# Designing a minibinder against an Escherichia coli zinc-finger protein

The starting design is a 71-residue helical minibinder that lies against a zinc-finger-containing protein from Escherichia coli. The structures are computed, as are all effects on binding, and none has been tested by experiment.

Target: IADVRPIVICTYCGNKAQLRKGALMPFSSTPTTENKYYWICSPCNAWVGCHKNSGRPLGTPAKENLRILRAQVRKLFDSYQQKTNISRNEANRWLSRKLNCRIHECHIGYFNESMCNRASEILITEINKLAKNTYPPDSF

Starting design: QLERDAKLASETKDYVDDLAEDYDLKMSKKARRDLFNFAMEELKDNPDDEYDVQDFFSDNFDELAKEYGLQ

A model of the two together, with the target as the first chain:
């Protein structure tokens, strides 16, 4: 792929998002966030972070509720992968089949609220099933 | 570096195979090889060691679909 700055479109209004340093974002900066970069659609107050050491977006700009939902799915997905000790590809493929979507569509950074809720329900159910099966016999 | 490249190659091949399955294996052998090579070229030189094959294909699918006949 050519080394061209990405075009990031806000899914709420269809306008281009702008790349902005964390210190200039409309939230309180911290040492963790002030030097990171974000793609923001200011009219919608929708934003998404970037991959480490690049301007590539982690997904589509999201309003607060969607950001919370995506963060929840990511935590659940990581937990599922850890507990099953399978590869990331295998976990992604499993989730794509549970969601009935193609493998390239199964990316948390691109999920809308409905997909986040579906993914969380699937993951919580499976994690709970695994927790019941991994009860250590020496626990008191 | 060689262990990282081997793991990346295995993951990339598995992903391309999954993508081909989703398109009812209509993807030609040449298209699969070209996609594999293109993804490897981009991913192995990426300084973000957490940027993986899923990120690459999710970010670039529309362009790849046109270029390699993923319709």
């Amino acid at each position: 792929i050519a080394d061209v700055r990405p075009i990031v479109i806000c899914t709420y209004c269809g306008n281009k998002a702008q790349l902005r340093k964390g210190a200039l974002m409309p939230f309180s900066s911290t040492p963790t966030t002030e030097n990171k970069y974000y793609w923001i659609c200011s009219p919608c107050n929708a934003w998404v972070g970037c991959h480490k050491n690049s301007g590539r977006p982690l997904g589509t700009p999201a309003k607060e509720n969607l950001r919370i939902l995506r963060a929840q799915v990511r935590k659940l997905f990581d937990s599922y992968q850890q507990k099953t000790n399978i590869s990331r590809n295998e976990a992604n493929r499993w989730l794509s089949r549970k969601l009935n979507c193609r493998i390239h569509e199964c990316h948390i950074g691109y999920f809308n609220e409905s997909m986040c809720n579906r993914a969380s329900e699937i993951l919580i159910t499976e994690i709970n099933k695994l927790a019941k099966n991994t009860y250590p016999p020496d626990s008191f | 570096q060689l262990e990282r490249d081997a793991k990346l190659a295995s993951e990339t091949k598995d992903y391309v195979d999954d993508l081909a399955e989703d398109y009812d294996l209509k993807m030609s052998k040449k298209a699969r090889r070209d996609l594999f090579n293109f993804a490897m070229e981009e991913l192995k030189d990426n300084p973000d060691d957490e940027y993986d094959v899923q990120d690459f294909f999710s970010d670039n699918f529309d362009e790849l679909a046109k270029e390699y006949g993923l319709q």

The binder's first helix presents Asp18, Glu21 and Asp22 to the target's Arg93, while its Tyr15 and Leu19 rest on target Ile103. Its third helix runs past target His104, His107 and Tyr110, and the preceding loop meets target His51, Lys52 and Arg56. Each candidate is made from, and compared with, the best design so far, called the incumbent. Changes always refer to the binder.

1. Asp48Trp + Phe61Ser. Loop residue Asp48 lies against target His51 and Lys52, hydrogen bonding to the latter's backbone, and Phe61 in the third helix rests on target His104. The candidate is predicted to bind much more weakly. No reliable binding arrangement emerges; added bulk in the loop or lost cover over the histidine could be responsible.

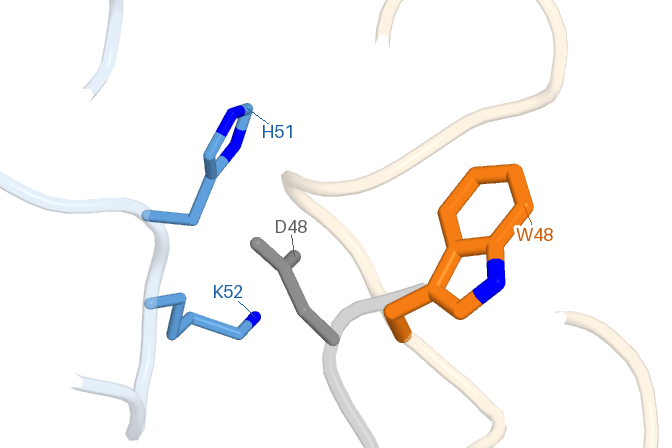
Asp48Trp near target His51 and Lys52, overlaid on the earlier pose, with the old side chain gray, the new one orange and target residues blue. Dashes in these pictures mark polar contacts in a single prediction; some don't hold up in repeat predictions, and the text doesn't count them.

2. Tyr15Asn + Glu42Tyr + Asp59Tyr. Tyr15 touches target Ile103 and hydrogen bonds to the His104 backbone. Glu42, in the second helix, pairs with target Arg56, and Asp59, in the third, hydrogen bonds to target Tyr110. Much weaker binding is predicted, with no dependable pose. Removing a ring and two acids together may cost both packing and charge attraction.

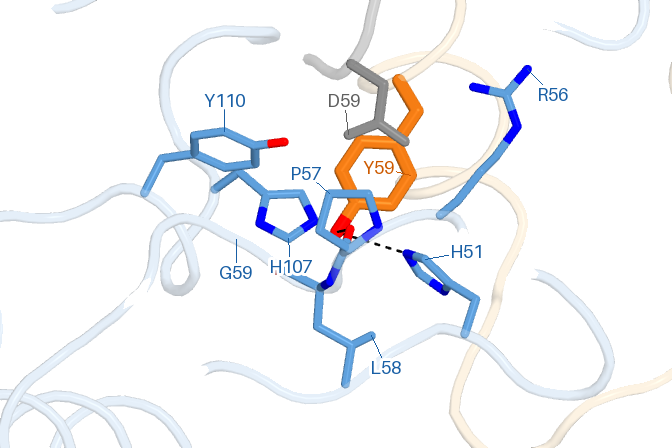
Asp59Tyr with target residues including Arg56, His107 and Tyr110.

3. Tyr51Asn. This loop tyrosine leans on target His51 and Arg56. Predicted binding is essentially unchanged, and the incumbent stays. The asparagine instead touches and hydrogen bonds to target Arg88. Other hydrogen bonds form while salt bridges to target Lys52, Arg56 and Arg97 disappear, so gains and losses may cancel.

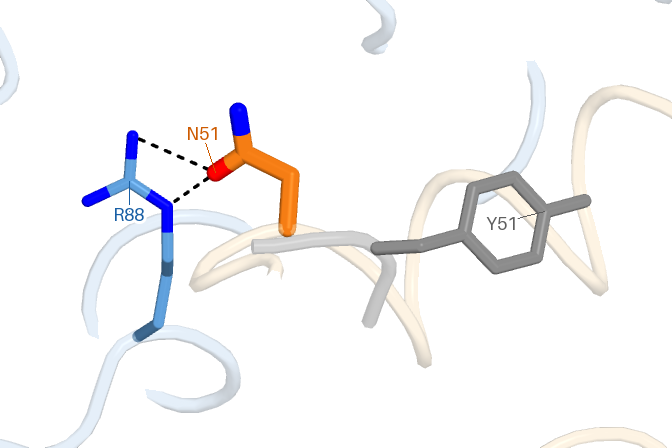
Tyr51Asn beside target Arg88, with the old binder overlaid on the new pose.

4. Tyr15Phe + Gln54Leu. Tyr15 contacts target Ile103 and the His104 backbone, while Gln54 in the third helix hydrogen bonds to the backbones of target Ile103 and Cys106. This candidate is predicted to bind more tightly and becomes the incumbent. Phe15 packs against target Ile103 and His104, and Leu54 against His104, Cys106 and His107. The binder's Leu19 also reaches target His104, though the salt bridge to Arg56 is lost. Nonpolar cover seems to suit this patch better than the former hydrogen bonds, but neither change can be credited alone.

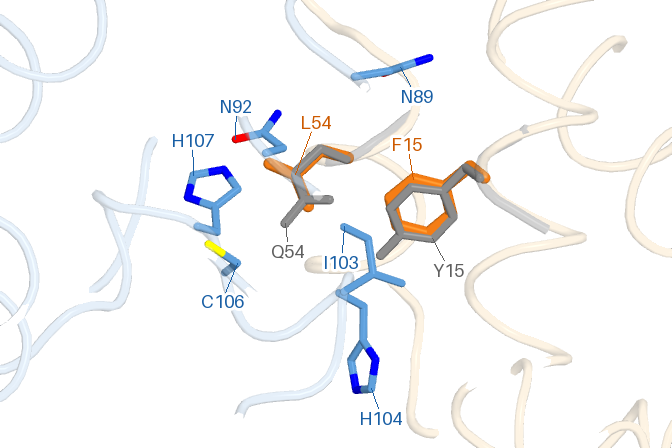
Gln54Leu and Tyr15Phe around target Ile103, His104, Cys106 and His107.

5. Tyr23Trp + Leu54Phe + Asp55Asn. Tyr23 in the first helix rests on target Arg102 and His104, and Leu54 on His104, Cys106 and His107. Asp55 touches target His51 and hydrogen bonds to His107. The prediction is for far weaker binding, and the placement becomes uncertain. Larger rings may crowd the histidines, and an acid is lost too.

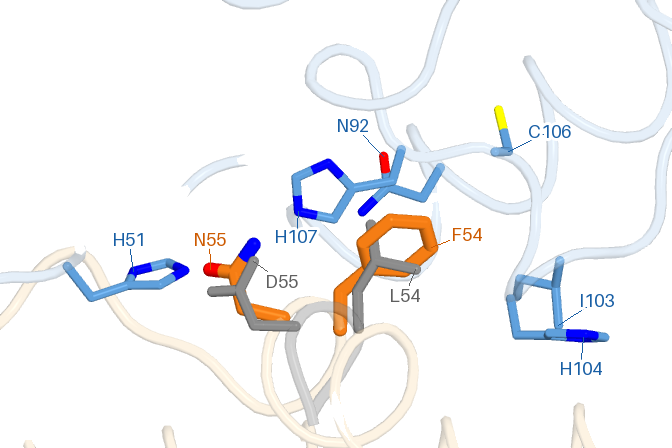
Leu54Phe and Asp55Asn near target His51, His104, Cys106 and His107.

6. Glu21Asp + Asp22Gly + Phe61Tyr. Glu21 pairs with target Arg93 and Arg97. Asp22 engages target Arg93, Arg102 and the Ile103 backbone, and Phe61 covers target His104. The candidate is expected to bind much more weakly and finds no convincing pose. Glycine removes a well-connected carboxylate and tends to loosen helices, although the other changes may contribute.

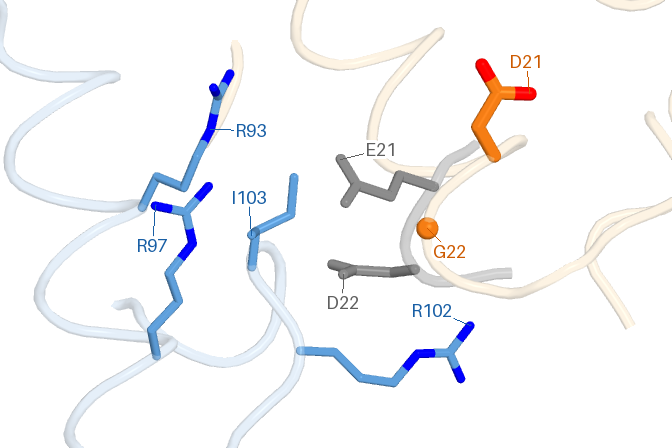
Asp22Gly and Glu21Asp facing target Arg93, Arg97, Arg102 and Ile103.

7. Glu21Tyr + Tyr51Trp + Phe61Glu. The original residues meet, respectively, target Arg93 and Arg97, His51 and Arg56, and His104. Predicted binding falls sharply, leaving no trustworthy complex. The arginines lose an acidic partner, and a charge replaces nonpolar cover on the histidine; either could be costly.

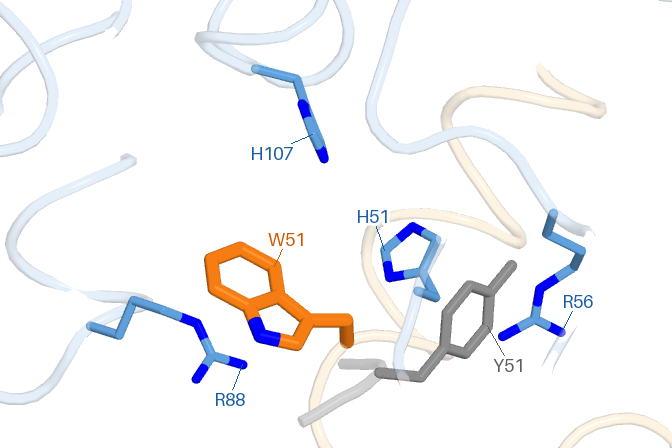
Tyr51Trp among target His51, Arg56, Arg88 and His107.

8. Asp55Thr. This third-helix aspartate touches target His51 and hydrogen bonds to His107. With threonine, the design is predicted to bind more weakly. Both contacts survive, and the binder's Tyr23 gains a hydrogen bond to target His104, so the contacts do not explain the decline. A negative charge may simply suit this basic surface better.

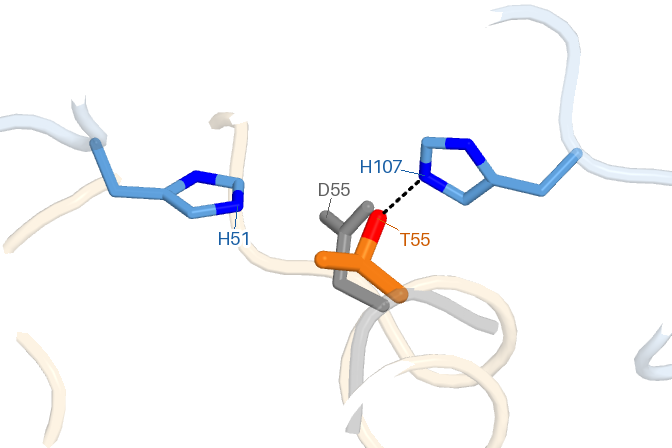
Asp55Thr beside target His51 and His107.

9. Asp14Trp + Asp18Pro + Leu19Ile. All lie in the first helix, where Asp14 grazes target Asn89, Asp18 pairs with Arg93 and touches Ile103, and Leu19 covers Ile103 and His104. Binding is predicted to be far weaker, with no settled pose. Proline is a plausible cause, since it removes the charge and interrupts the helix's backbone hydrogen bonding.

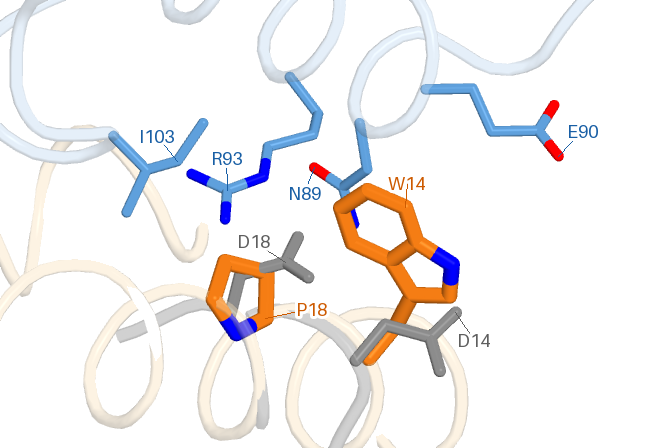
Asp18Pro and Asp14Trp near target Asn89, Glu90, Arg93 and Ile103.

10. Asp18Gln + Glu21Arg + Phe61Asn. Both acids form salt bridges with target Arg93, Glu21 also reaches Arg97, and Phe61 lies on target His104. The candidate is predicted to bind much more weakly. Its placement is unreliable, perhaps because a positive charge now faces the arginines and the histidine loses a large neighbor.

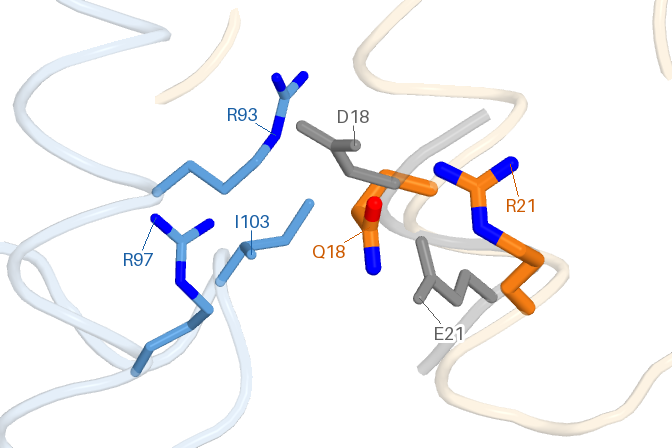
Asp18Gln and Glu21Arg opposite target Arg93, Arg97 and Ile103.

11. Phe15Leu + Asp22Gln + Phe61Tyr. Both phenylalanines contact target His104, with Phe15 also on Ile103, while Asp22 links target Arg93, Arg102 and the Ile103 backbone. A large loss of binding is predicted, and no clear pose remains. Glutamine cannot form the salt bridge, and altered packing around the histidine may add to the cost.

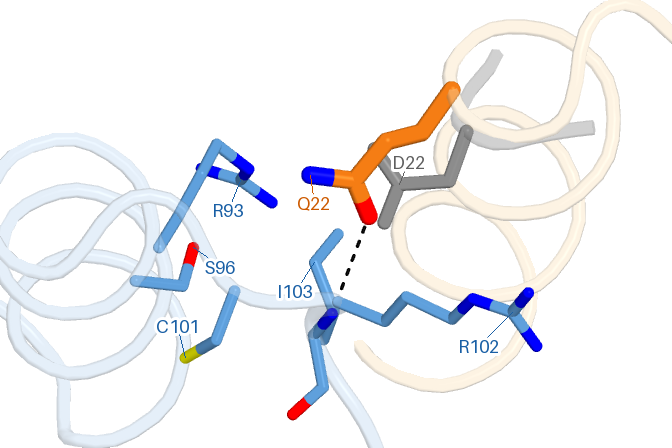
Asp22Gln with target Arg93, Arg102 and Ile103.

12. Leu19Val + Leu54Ile + Asp59Ile. The leucines flank target His104, and Asp59 hydrogen bonds to target Tyr110. This combination is predicted to bind more weakly. Val19 makes no lasting contact, Ile54 touches target Arg88, Asn92 and His107, and Ile59 meets Arg56 and Pro57. The binder regains its salt bridge to target Arg56 but loses those made by Glu21. Side chains that branch next to the backbone apparently fail to reproduce leucine's reach toward target His104.

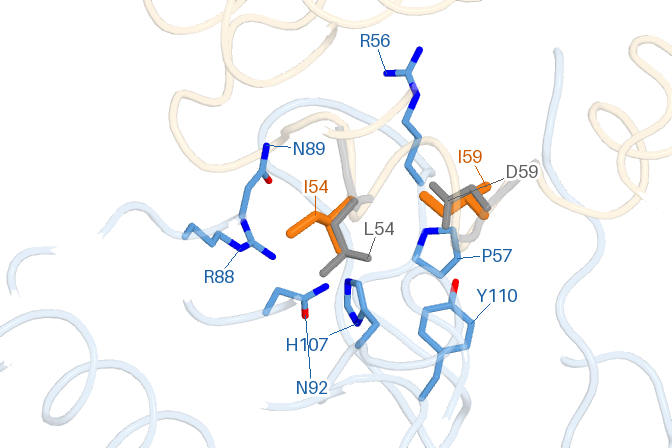
Leu54Ile and Asp59Ile with target Arg56, Pro57, Arg88, Asn92, His107 and Tyr110.

13. Tyr23Asp + Leu54Asn + Phe57Gln. Tyr23 and Leu54 both pack against target His104 and its neighbors, and Phe57 in the third helix only brushes it. Much weaker binding is expected, and the complex is poorly defined. These polar replacements probably strip away nonpolar cover and may disturb the binder's own core.

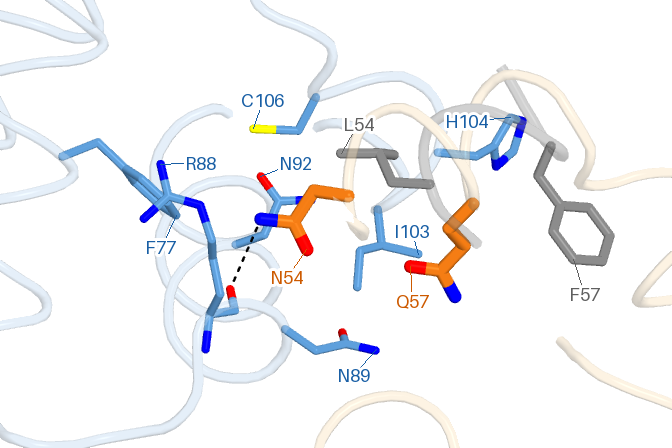
Leu54Asn and Phe57Gln near target Asn92, Ile103, His104 and Cys106.

14. Val53Tyr + Leu54Met + Ser58Thr. Along the third helix, Val53 grazes target Asn89 and Leu54 sits against His104, Cys106 and His107. Ser58 hydrogen bonds to the target's His104 backbone and touches His107. The candidate is predicted to bind far more weakly, without a credible pose. Each new side chain is larger or longer, so crowding is possible, but the cause cannot be assigned.

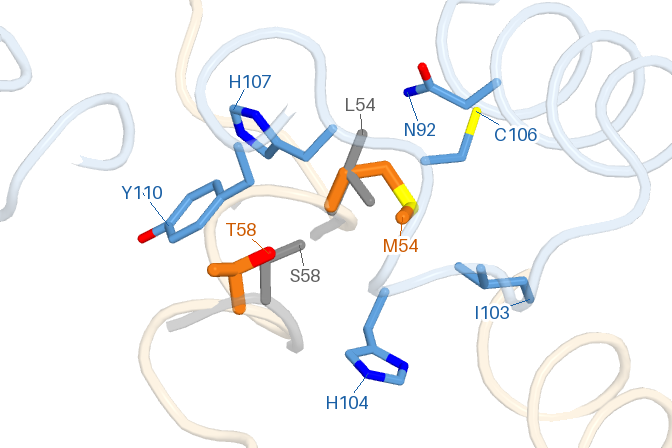
Leu54Met and Ser58Thr near target His104, Cys106, His107 and Tyr110.

15. Phe15Glu + Leu19Asn + Asp49Ala. Phe15 and Leu19 cover target Ile103 and His104, whereas loop residue Asp49 scarcely reaches target Lys52. Predicted binding drops steeply, and no firm placement is found. Burying charged and polar groups against an isoleucine would cost them their water with little in return.

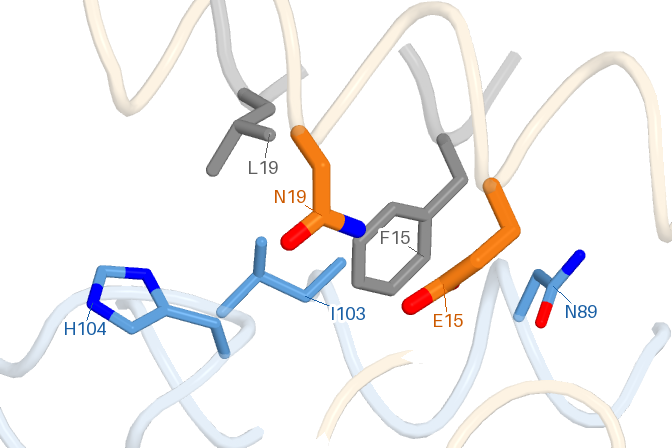
Phe15Glu and Leu19Asn facing target Asn89, Ile103 and His104.

16. Glu21Asn + Tyr23Trp + Phe61Tyr. Glu21 pairs with target Arg93 and Arg97, Tyr23 rests on Arg102 and His104, and Phe61 also touches His104. The result is much weaker predicted binding, with the pose in doubt. Lost charge or extra bulk could explain it. Both aromatic changes have appeared in earlier candidates with similar results, though never alone.

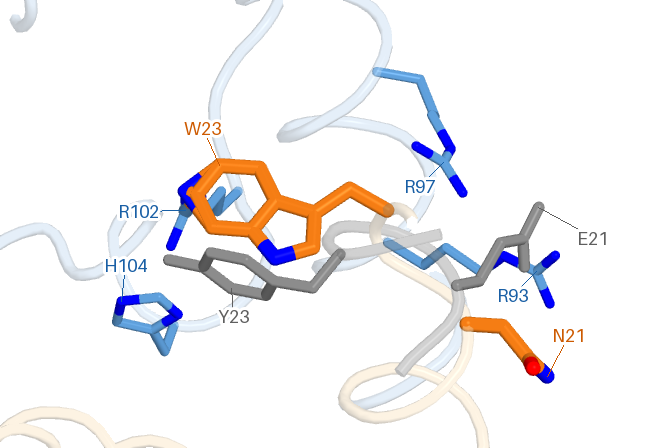
Tyr23Trp and Glu21Asn beside target Arg93, Arg97, Arg102 and His104.

17. Ser58Thr. The serine hydrogen bonds to the backbone of target His104 and touches His107. The candidate is predicted to bind more tightly and replaces the incumbent. Threonine keeps both contacts and also packs against target Tyr110, presumably because its methyl group fills space while its hydroxyl preserves the bond. The decline in candidate 14 therefore likely arose from the accompanying changes or their combination with this one.

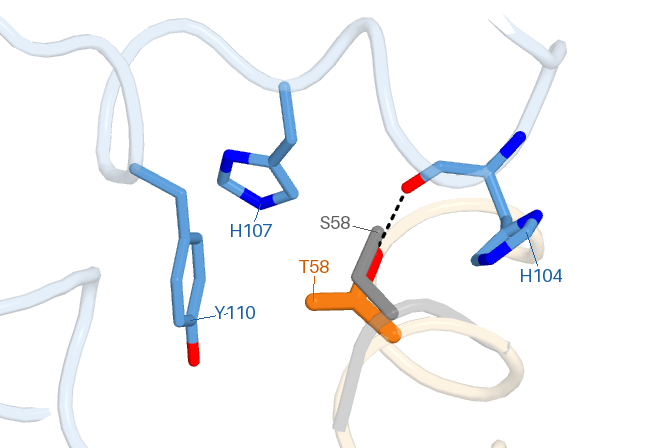
Ser58Thr with target His104, His107 and Tyr110.

18. Gln1Asp + Asn46Gln + Phe61Met. Gln1 has no lasting contact with the target, loop residue Asn46 grazes target Arg56, and Phe61 rests on target His104. Tighter binding is predicted, and these changes all pass to the new incumbent. The new residues keep much the same contacts. Elsewhere, the binder's Glu42 regains target Arg56, and its Glu50 hydrogen bonds to target His51 and Lys52 as Asp48 releases Lys52. Flexible methionine may fit the histidine well, or the loop may sit better; no single change is isolated.

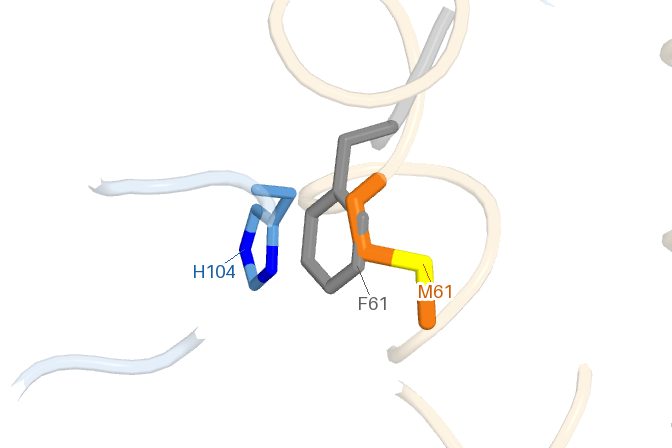
Phe61Met beside target His104.

19. Asp59Asn + Met61Ile + Glu63Leu. In the third helix, Asp59 hydrogen bonds to target Tyr110, Met61 touches His104, and Glu63 grazes Ala2. This candidate is predicted to bind much more weakly. Asn59 and Ile61 retain the old contacts, while Leu63 makes no lasting one. The binder's Asp55 replaces Glu42 as the partner of target Arg56, and its loop loses contacts with target His51. These shifts hardly explain so large a decline, though removing two acids may matter.

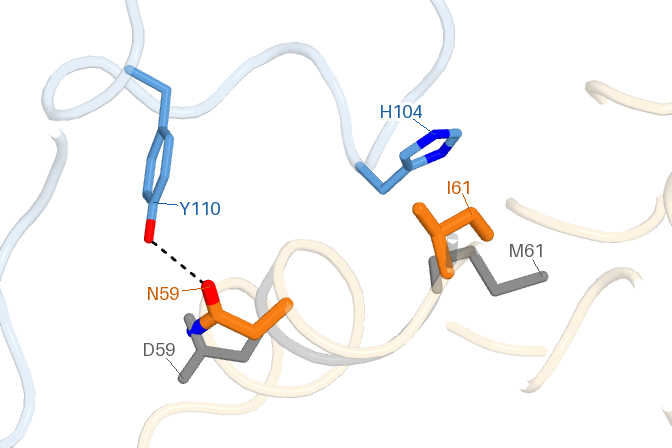
Asp59Asn and Met61Ile near target His104 and Tyr110.

The best design overall is candidate 18, which carries Gln1Asp + Tyr15Phe + Asn46Gln + Gln54Leu + Ser58Thr + Phe61Met. It is predicted to bind far more tightly than the starting design, and its interface is modeled with confidence.

Final design: DLERDAKLASETKDFVDDLAEDYDLKMSKKARRDLFNFAMEELKDQPDDEYDVLDFFTDNMDELAKEYGLQ

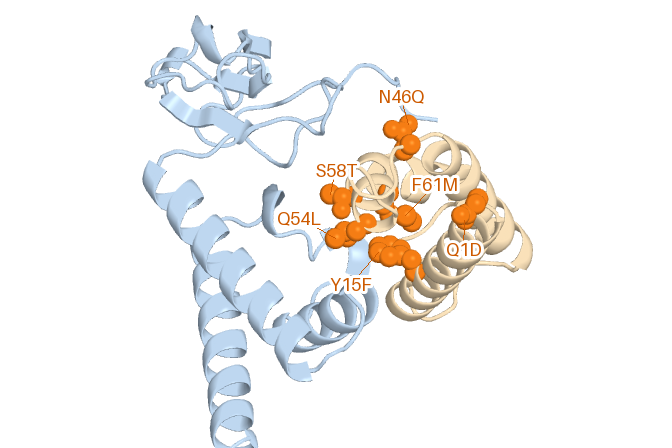
The final complex, with the target pale blue, the binder pale orange and side chains that differ from the start as orange spheres.

The predictions favor a binder that surrounds target Ile103, His104 and His107 with well-fitted, largely nonpolar side chains: phenylalanine at 15, leucine at 19 and 54, tyrosine at 23 and methionine at 61. At binder position 58, threonine supplies both a hydroxyl for the target's His104 backbone and packing against Tyr110. Around this center, the predictions favor acids: binder positions 18, 21 and 22 face target Arg93 and Arg97, 42 faces Arg56, 55 faces His107, and 59 faces Tyr110. Binder position 51 is more forgiving, accepting asparagine as well as tyrosine.

The predictions disfavor removing those acids, placing proline or glycine in the first helix, and putting strongly polar, bulkier or differently branched side chains into the nonpolar cluster. Most of these cautions come from combined changes, so they apply more firmly to the pattern than to any single position.